# Fitting a minibinder to a helical site on a chorismate mutase domain

How does a small protein grip a surface where hydrophobic side chains lie among polar groups and charges of both signs? Covering nonpolar atoms is generally favorable, but any polar group stripped of water needs a new partner. This is the problem posed by our target, a chorismate mutase domain-containing protein from Actinomycetes. All structures and binding outcomes here are computed predictions, with no experiment behind them.

Target sequence: MSDNDSAASSKPNEFTVRMPSGTDDPLSDSEIQSYREEINRLDRVIIDAIHRRSEVSKAIGKTRLGSGGTKLVYTREVAIINQFRAEFGSEGVEIAKALLQLGRGRLG

Starting binder, with 89 residues and three helices: GEEEEELEEIEKEAKEAFYLFYLLDDAKDDKEREIEIAEEIVEIFKRIAERFERLAEENGGDEEYAELAEEMRKNYEEQLEALRELKSR

Predicted complex (target, then binder):
């Protein structure tokens, strides 16, 4: 799977968002439905990415116990929080906090 | 040693910034408090970047420490910009 040279165009999401700008150009009912379907697709992508992120985070945690790697846990976590805040503001901080909690799980 | 002590100080400050980010989110309805917390976060990232820069210099230009310093410098600049936007509202 990883050997496919990432023909990145195999999953291009070229969904174009038309943003209504006035009272004469609202989205039609069919456009609204297709936009909702795109949101559902994006939610699936996000959910899948969160699962994979948590899986990777756990593998790193298990490896750290065995190799004596760096102990910069908080240093790496605050960089993640900063990254999300820079992209999304205060909501980004909330997203990052949730992602970090999911990656730590019940470990504490 | 000296390197381990510096890494411990970095992690202590990063832990403080971690919890300050949580307080920042809780302070969104109190602009003065939000600014105070954001200022503290900016200063912490600046100090962490400086510590990694010293670690890189003191360890023969260690590439890993230099990369961490650069990342923390970027984080500092992004937090400084966020602080400026907060003050302008």
């Amino acid at each position: 799977m990883s050997d496919n040279d990432s023909a990145a165009s195999s999953k291009p999401n070229e969904f174009t968002v038309r943003m209504p700008s006035g009272t004469d150009d609202p989205l039609s009912d069919s456009e609204i439905q297709s936009y909702r379907e795109e949101i559902n697709r994006l939610d699936r992508v996000i959910i899948d990415a969160i699962h994979r992120r948590s899986e990777v985070s756990k593998a790193i945690g298990k490896t750290r116990l065995g190799s004596g790697g760096t102990k910069l846990v908080y240093t790496r976590e605050v960089a993640i929080i900063n990254q999300f805040r820079a992209e999304f503001g205060s909501e980004g901080v909330e997203i990052a906090k949730a992602l970090l909690q999911l990656g730590r799980g019940r470990l504490g | 040693g000296e390197e381990e002590e510096e890494l411990e100080e970095i992690e202590k400050e990063a832990k403080e910034a971690f919890y300050l980010f949580y307080l920042l989110d809780d302070a969104k309805d109190d602009k003065e408090r939000e600014i105070e917390i954001a200022e503290e976060i900016v200063e912490i990232f600046k100090r962490i970047a400086e510590r990694f820069e010293r670690l890189a210099e003191e360890n023969g230009g260690d590439e890993e420490y230099a990369e961490l310093a650069e990342e923390m410098r970027k984080n500092y600049e992004e937090q400084l910009e966020a602080l400026r936007e907060l003050k302008s509202r």

Replacements are always in the binder. Each variant is built from and compared with the current lead, initially the starting design.

## The first helix and its surroundings

Q: What does K15R+I48L+A82F do?

A: It scores level with the start, which remains the current lead. The binder's Arg15 rests against target Tyr74 as lysine did. Its position 48 makes no lasting target contact, and its position 82 still only grazes target Arg85.

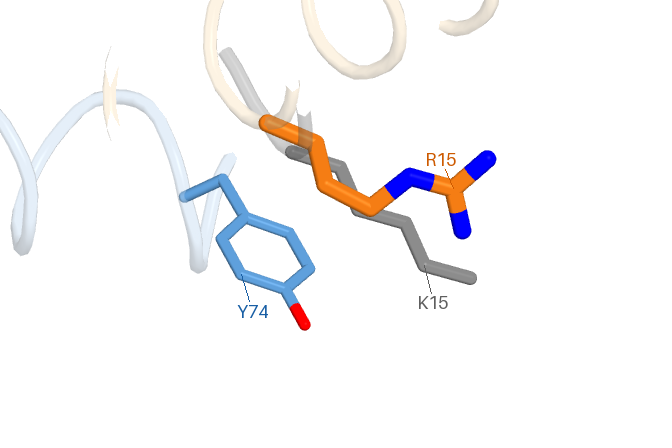
K15R beside target Tyr74, with the old side chain gray, the new one orange and the target blue. The close-ups each come from a single predicted structure, whose polar contacts are dashed; the discussion ignores those that don't recur across predictions.

Q: How does K15R+D25A+A82F fare?

A: It is predicted to bind better, and all three replacements enter the current lead. Binder Asp25 held a negative charge near target Glu94, whereas Ala25 nestles against target Ser90 and Val93. Binder Phe82 now lies against target Arg85, though some hydrogen bonds to target Asn82 disappear. Since the previous variant shares two replacements, relief of repulsion by D25A is the likeliest explanation, although I48L also differs.

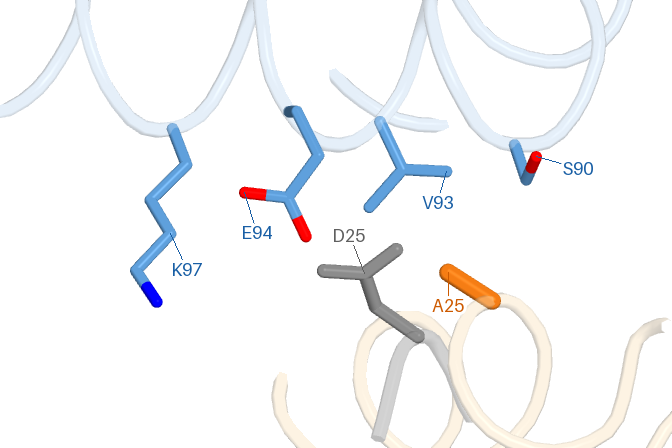
D25A with target Ser90, Val93, Glu94 and Lys97.

Q: What follows from I10V+Y22W?

A: The variant scores below the current lead. Binder Tyr22 contacts target Val93 and Lys97, but tryptophan keeps only Lys97, suggesting that the larger ring fits less well. Binder position 10 stays at the fringe of the interface, yet could share responsibility.

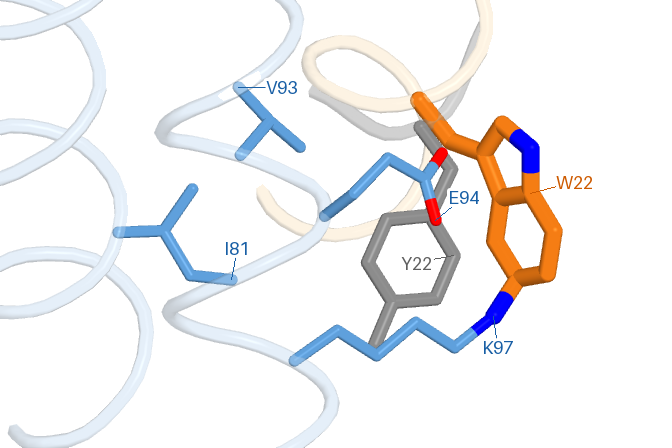
Y22W with target Ile81, Val93, Glu94 and Lys97.

## Around target Tyr74, Thr75 and Val78

Q: What happens with F45M+F52V+M72T?

A: The modelled interface deteriorates. Binder Met45 keeps phenylalanine's contact with target Asn82 but loses Val78. The binder's Val52 falls short of target Leu72 and Thr75, and its Thr72 only brushes that threonine, which methionine covered. Smaller side chains seem to leave this surface underfilled.

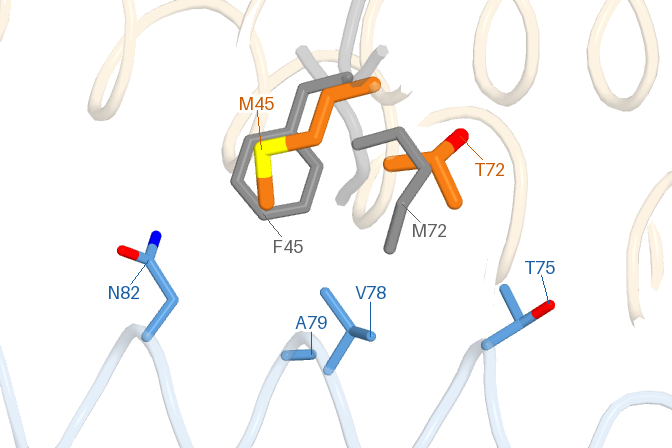
F45M+M72T with target Thr75, Val78, Ala79 and Asn82.

Q: Where does A14K+F52Y land?

A: Far behind in the prediction. In the current lead, binder Ala14 sits against target Tyr74 and Thr75, and binder Phe52 against target Leu72 and Thr75. The variant cannot be placed reliably, so its contacts are unknown. A long charged chain or an added hydroxyl may be hard to bury here.

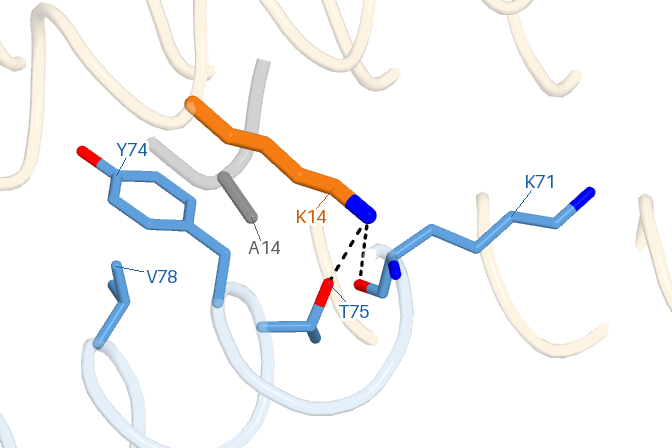
A14K with target Lys71, Tyr74, Thr75 and Val78.

Q: What is the effect of A14V+A17P+F18N?

A: Predicted binding is much worse. Binder Phe18 spans target Tyr74, Glu77, Ile81 and Leu100, while asparagine there meets only Val78. Binder Val14 also picks up target Val78, but the lost hydrophobic cover and proline's tendency to disrupt a helix probably outweigh that.

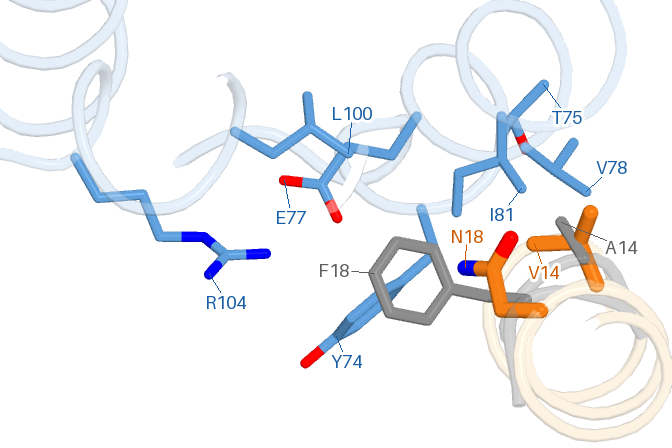
F18N+A14V with target Tyr74, Thr75, Glu77, Val78, Ile81 and Leu100.

Q: How does F18L+K28L compare?

A: It comes out behind in the prediction. Binder Leu18 retains target Tyr74, Glu77 and Ile81 and trades Leu100 for Val78. Binder loop position 28 skims target Ser90 before and after. These modest shifts do not clearly explain the decline.

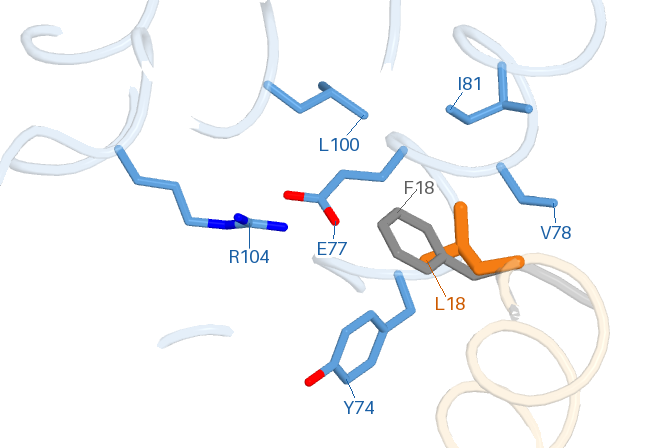
F18L with target Tyr74, Glu77, Val78, Ile81 and Leu100.

Q: What comes of F52N+L68S+M72L?

A: It scores far below the current lead, with no dependable bound arrangement. The binder's Phe52 and Met72 normally share target Thr75, with its Leu68 at the edge of the site. Making two of these hydrophobic residues polar may weaken both the interface and the packing of the binder's own helices.

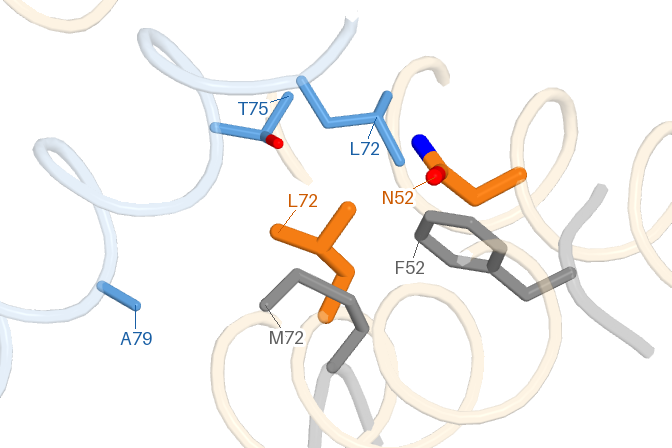
F52N+M72L with target Leu72, Thr75 and Ala79.

## Across target Val78, Ile81 and Arg85

Q: What does I10N+Y22Q+F82E bring?

A: The variant is predicted to bind worse. Binder Gln22 loses tyrosine's contact with target Val93, and binder Asn10 remains peripheral. The binder's Glu82 merely grazes target Arg85, which phenylalanine leaned on. Opposite charges placed near each other do not necessarily form a salt bridge.

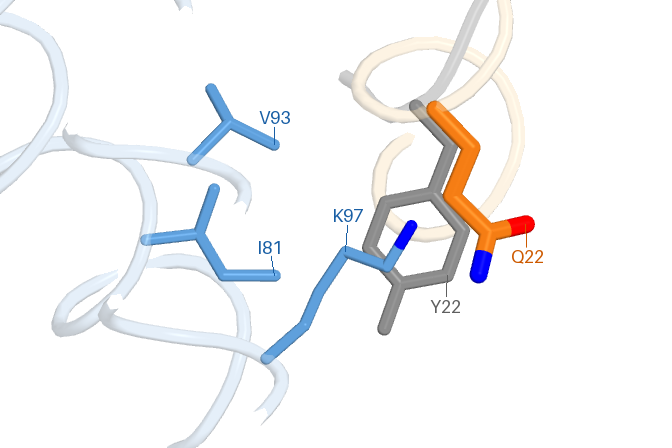
Y22Q with target Ile81, Val93 and Lys97.

Q: How does the interface respond to A14K+A17K?

A: The modelled interface deteriorates sharply, leaving no trustworthy placement. The binder's Ala14 faces target Tyr74 and Thr75, and its Ala17 lightly touches target Val78. Lysines plausibly crowd this uncharged patch, and both variants containing A14K fare alike, though neither tests it alone.

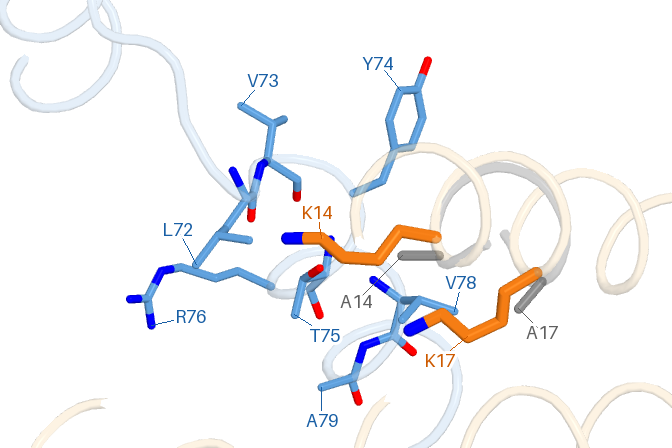
A14K+A17K laid onto the current lead's pose, with target Tyr74, Thr75, Val78 and their neighbors.

Q: And A17Y+F18V+F21Q?

A: It comes out far behind in the prediction. Binder Tyr17 gains target Val78 and Ile81, plus a hydrogen bond to Asn82. However, binder Val18 holds only target Ile81, and binder Gln21 gives up phenylalanine's broad contact with target Val78, Ile81, Asn82 and Arg85. The new ring apparently cannot stand in for those removed.

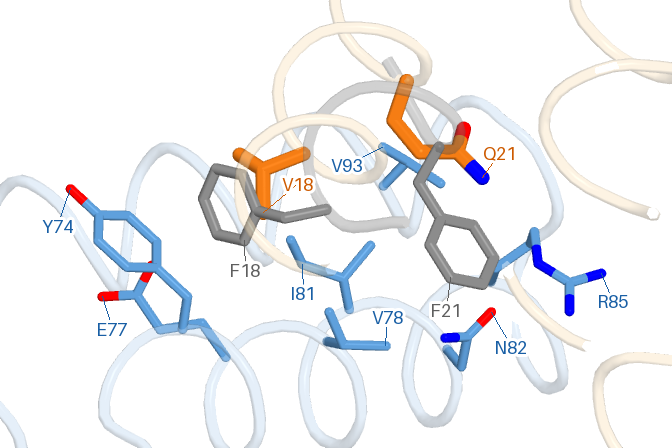
F18V+F21Q with target Tyr74, Val78, Ile81, Asn82 and Arg85.

Q: What happens with R15Q+F45M+E71V?

A: Predicted binding is about the same, and the current lead stays. Binder Gln15 still meets target Tyr74, binder Met45 keeps target Asn82 but loses Val78, and binder Val71 remains marginal. Salt bridges appearing elsewhere, to target Lys71 and Arg76, bring no net advantage.

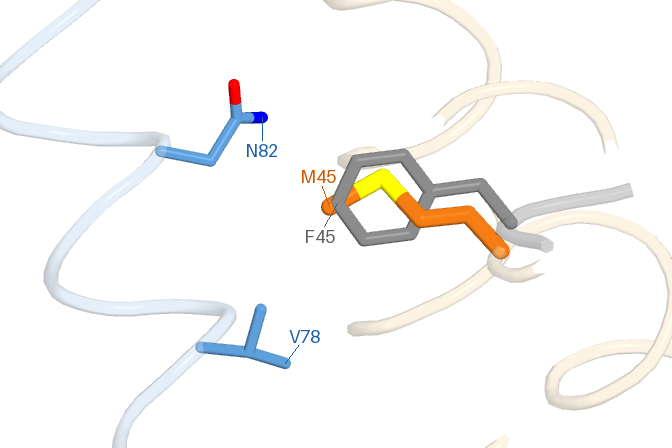
F45M with target Val78 and Asn82.

Q: Where does L7V+F45M+Q79D stand?

A: It scores roughly even and is not carried forward. Binder Val7 keeps target Leu72, and binder Met45 this time holds target Val78 rather than Asn82. Binder Asp79 exchanges glutamine's hydrogen bond to target Arg85 for a salt bridge, and also hydrogen-bonds to target Asn82. With F45M tolerated twice, the decline of F45M+F52V+M72T more likely involves its other replacements.

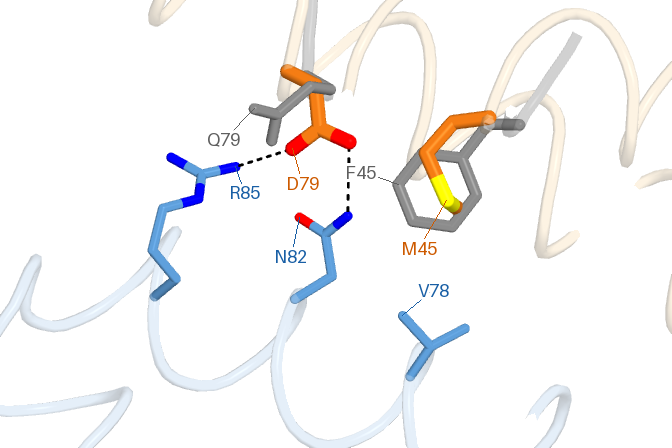
F45M+Q79D with target Val78, Asn82 and Arg85.

Q: What does F18I+E77A do?

A: The modelled interface improves, and both replacements join the current lead. Binder Ile18 fits against target Tyr74, Val78 and Ile81, giving up Glu77 and Leu100. Binder Tyr22 gains target Ile81, and binder Glu78 regains a hydrogen bond to target Asn82. Isoleucine's shape may suit this patch better than leucine's or the shorter valine's. Binder Ala77 has no lasting target contact but could stabilize its helix, so the credit cannot be divided.

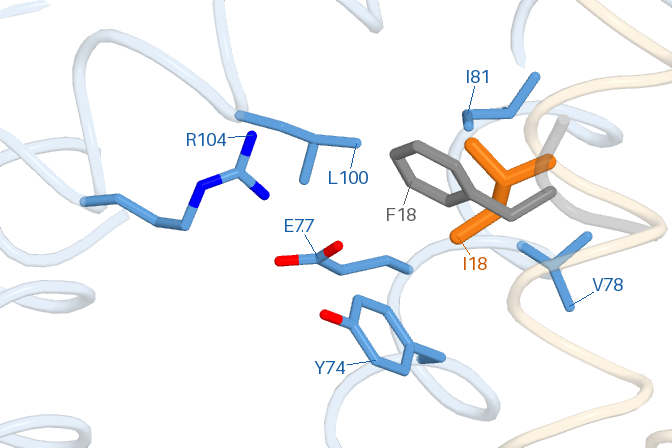
F18I with target Tyr74, Glu77, Val78, Ile81 and Leu100.

Q: How does A17M+I18T+F21M fare?

A: It scores below the current lead. Binder Met17 reaches target Val78, but binder Thr18 only skims the patch that isoleucine filled. Binder Met21 keeps target Ile81 and Asn82 while losing Val78 and Arg85. Thinner hydrophobic cover is a plausible cause.

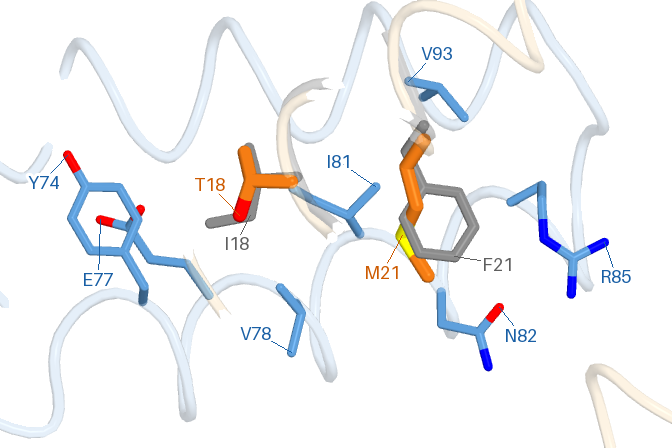
F21M+I18T with target Tyr74, Val78, Ile81, Asn82 and Arg85.

Q: What follows from A17L+Y19R?

A: This pair is predicted to bind worse. Binder Leu17 presses on target Val78, which alanine hardly reached, while binder Phe21 loses that same contact and binder Met72 loses target Thr75. Extra bulk may displace neighboring side chains. Binder position 19 stays off the interface, though an indirect effect is possible.

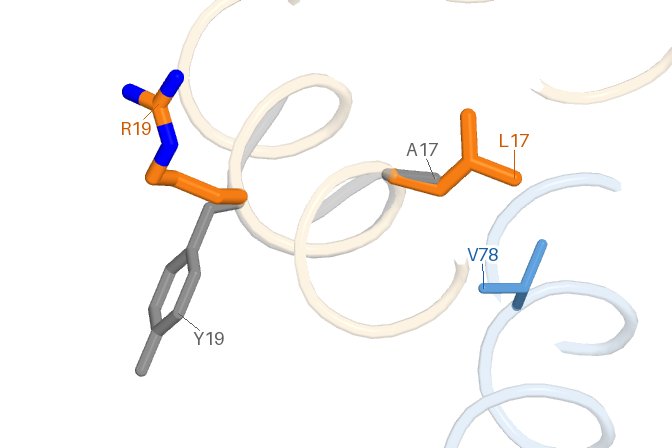
A17L+Y19R with target Val78.

## The polar stretch from target Asn82 to Glu94

Q: What is the effect of A25D+K28Q?

A: The variant falls behind in the prediction. Binder Asp25 loses alanine's contacts with target Ser90 and Val93 and again approaches Glu94. In the current lead, binder Lys28 forms a salt bridge with target Glu91, whereas glutamine offers just a hydrogen bond to Ser90. Both replacements probably worsen the charge match with this acidic edge.

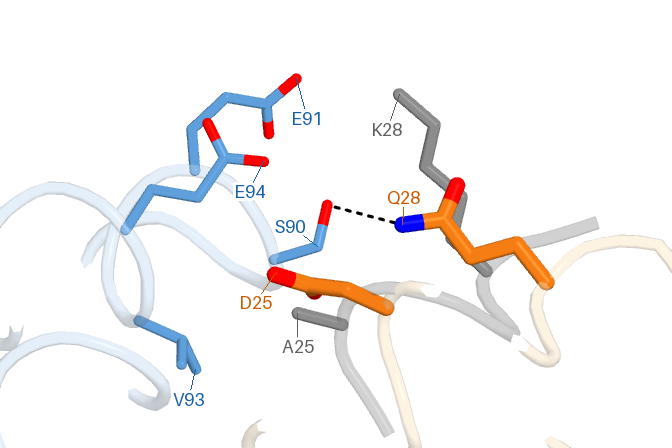
A25D+K28Q with target Ser90, Glu91, Val93 and Glu94.

Q: What comes of F21H+A25D+F45Q?

A: The modelled interface deteriorates. The binder's His21 hydrogen-bonds to target Asn82 and Arg85, and its Gln45 to that same asparagine. Binder Asp25 forms a salt bridge with target Arg85 but sits near Glu94. Both phenylalanine contacts with target Val78 vanish, and the new polar bonds apparently cannot repay the lost packing and the cost of shedding water.

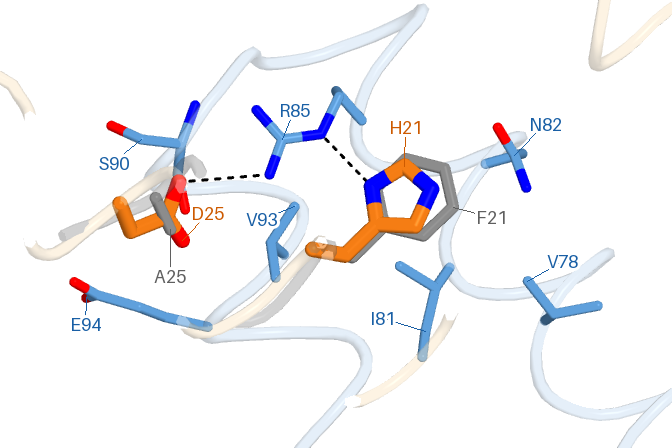
F21H+A25D with target Val78, Ile81, Asn82, Arg85 and Glu94.

Q: How does G1S+E78Q compare?

A: The prediction is essentially unchanged, so the current lead stays. Binder position 1 has no steady partner on the target. Binder Gln78 hydrogen-bonds to target Asn82 as glutamate did, suggesting that this contact needs no charge.

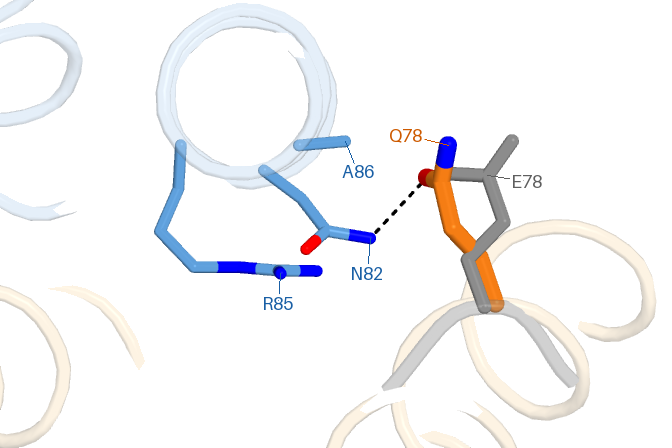
E78Q with target Asn82, Arg85 and Ala86.

## The whole interface

The best design overall carries K15R+F18I+D25A+E77A+A82F. It is predicted to bind better than the start, with a confidently modelled interface.

Final sequence: GEEEEELEEIEKEAREAIYLFYLLADAKDDKEREIEIAEEIVEIFKRIAERFERLAEENGGDEEYAELAEEMRKNYAEQLEFLRELKSR

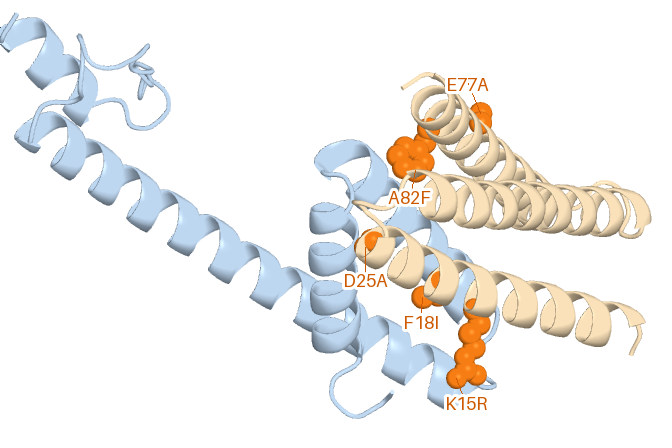
The final complex, with the target pale blue, the binder pale orange and side chains that differ from the start as orange spheres.

What does this target want? Because replacements come in groups, the lessons for single positions are inferences. The predictions favor a hydrophobic face on the binder's first helix: isoleucine at 18 over target Tyr74, Val78 and Ile81, phenylalanine at 21 reaching from target Val78 to Arg85, and tyrosine at 22 against target Ile81, Val93 and Lys97. They favor small alanines at binder positions 14 and 17, and large nonpolar side chains at 52 and 72 to cover target Thr75. Binder position 45 accepts phenylalanine or methionine.

Around this center, the predictions favor matched polar groups. Binder Glu11, never replaced here, hydrogen-bonds to the target backbone from Val73 to Thr75. The binder's Asn75, Glu78 and Gln79 engage target Asn82 and Arg85, and glutamine at 78 or aspartate at 79 is tolerated. Near target Glu91 and Glu94, the favored binder residues are alanine at 25 and lysine at 28.

The predictions argue against aspartate at binder position 25, lysine at 14, bulk or proline at 17, and small or polar residues at 18, 21 and 52. Above all, they favor keeping the hydrophobic center covered over trading that cover for extra hydrogen bonds.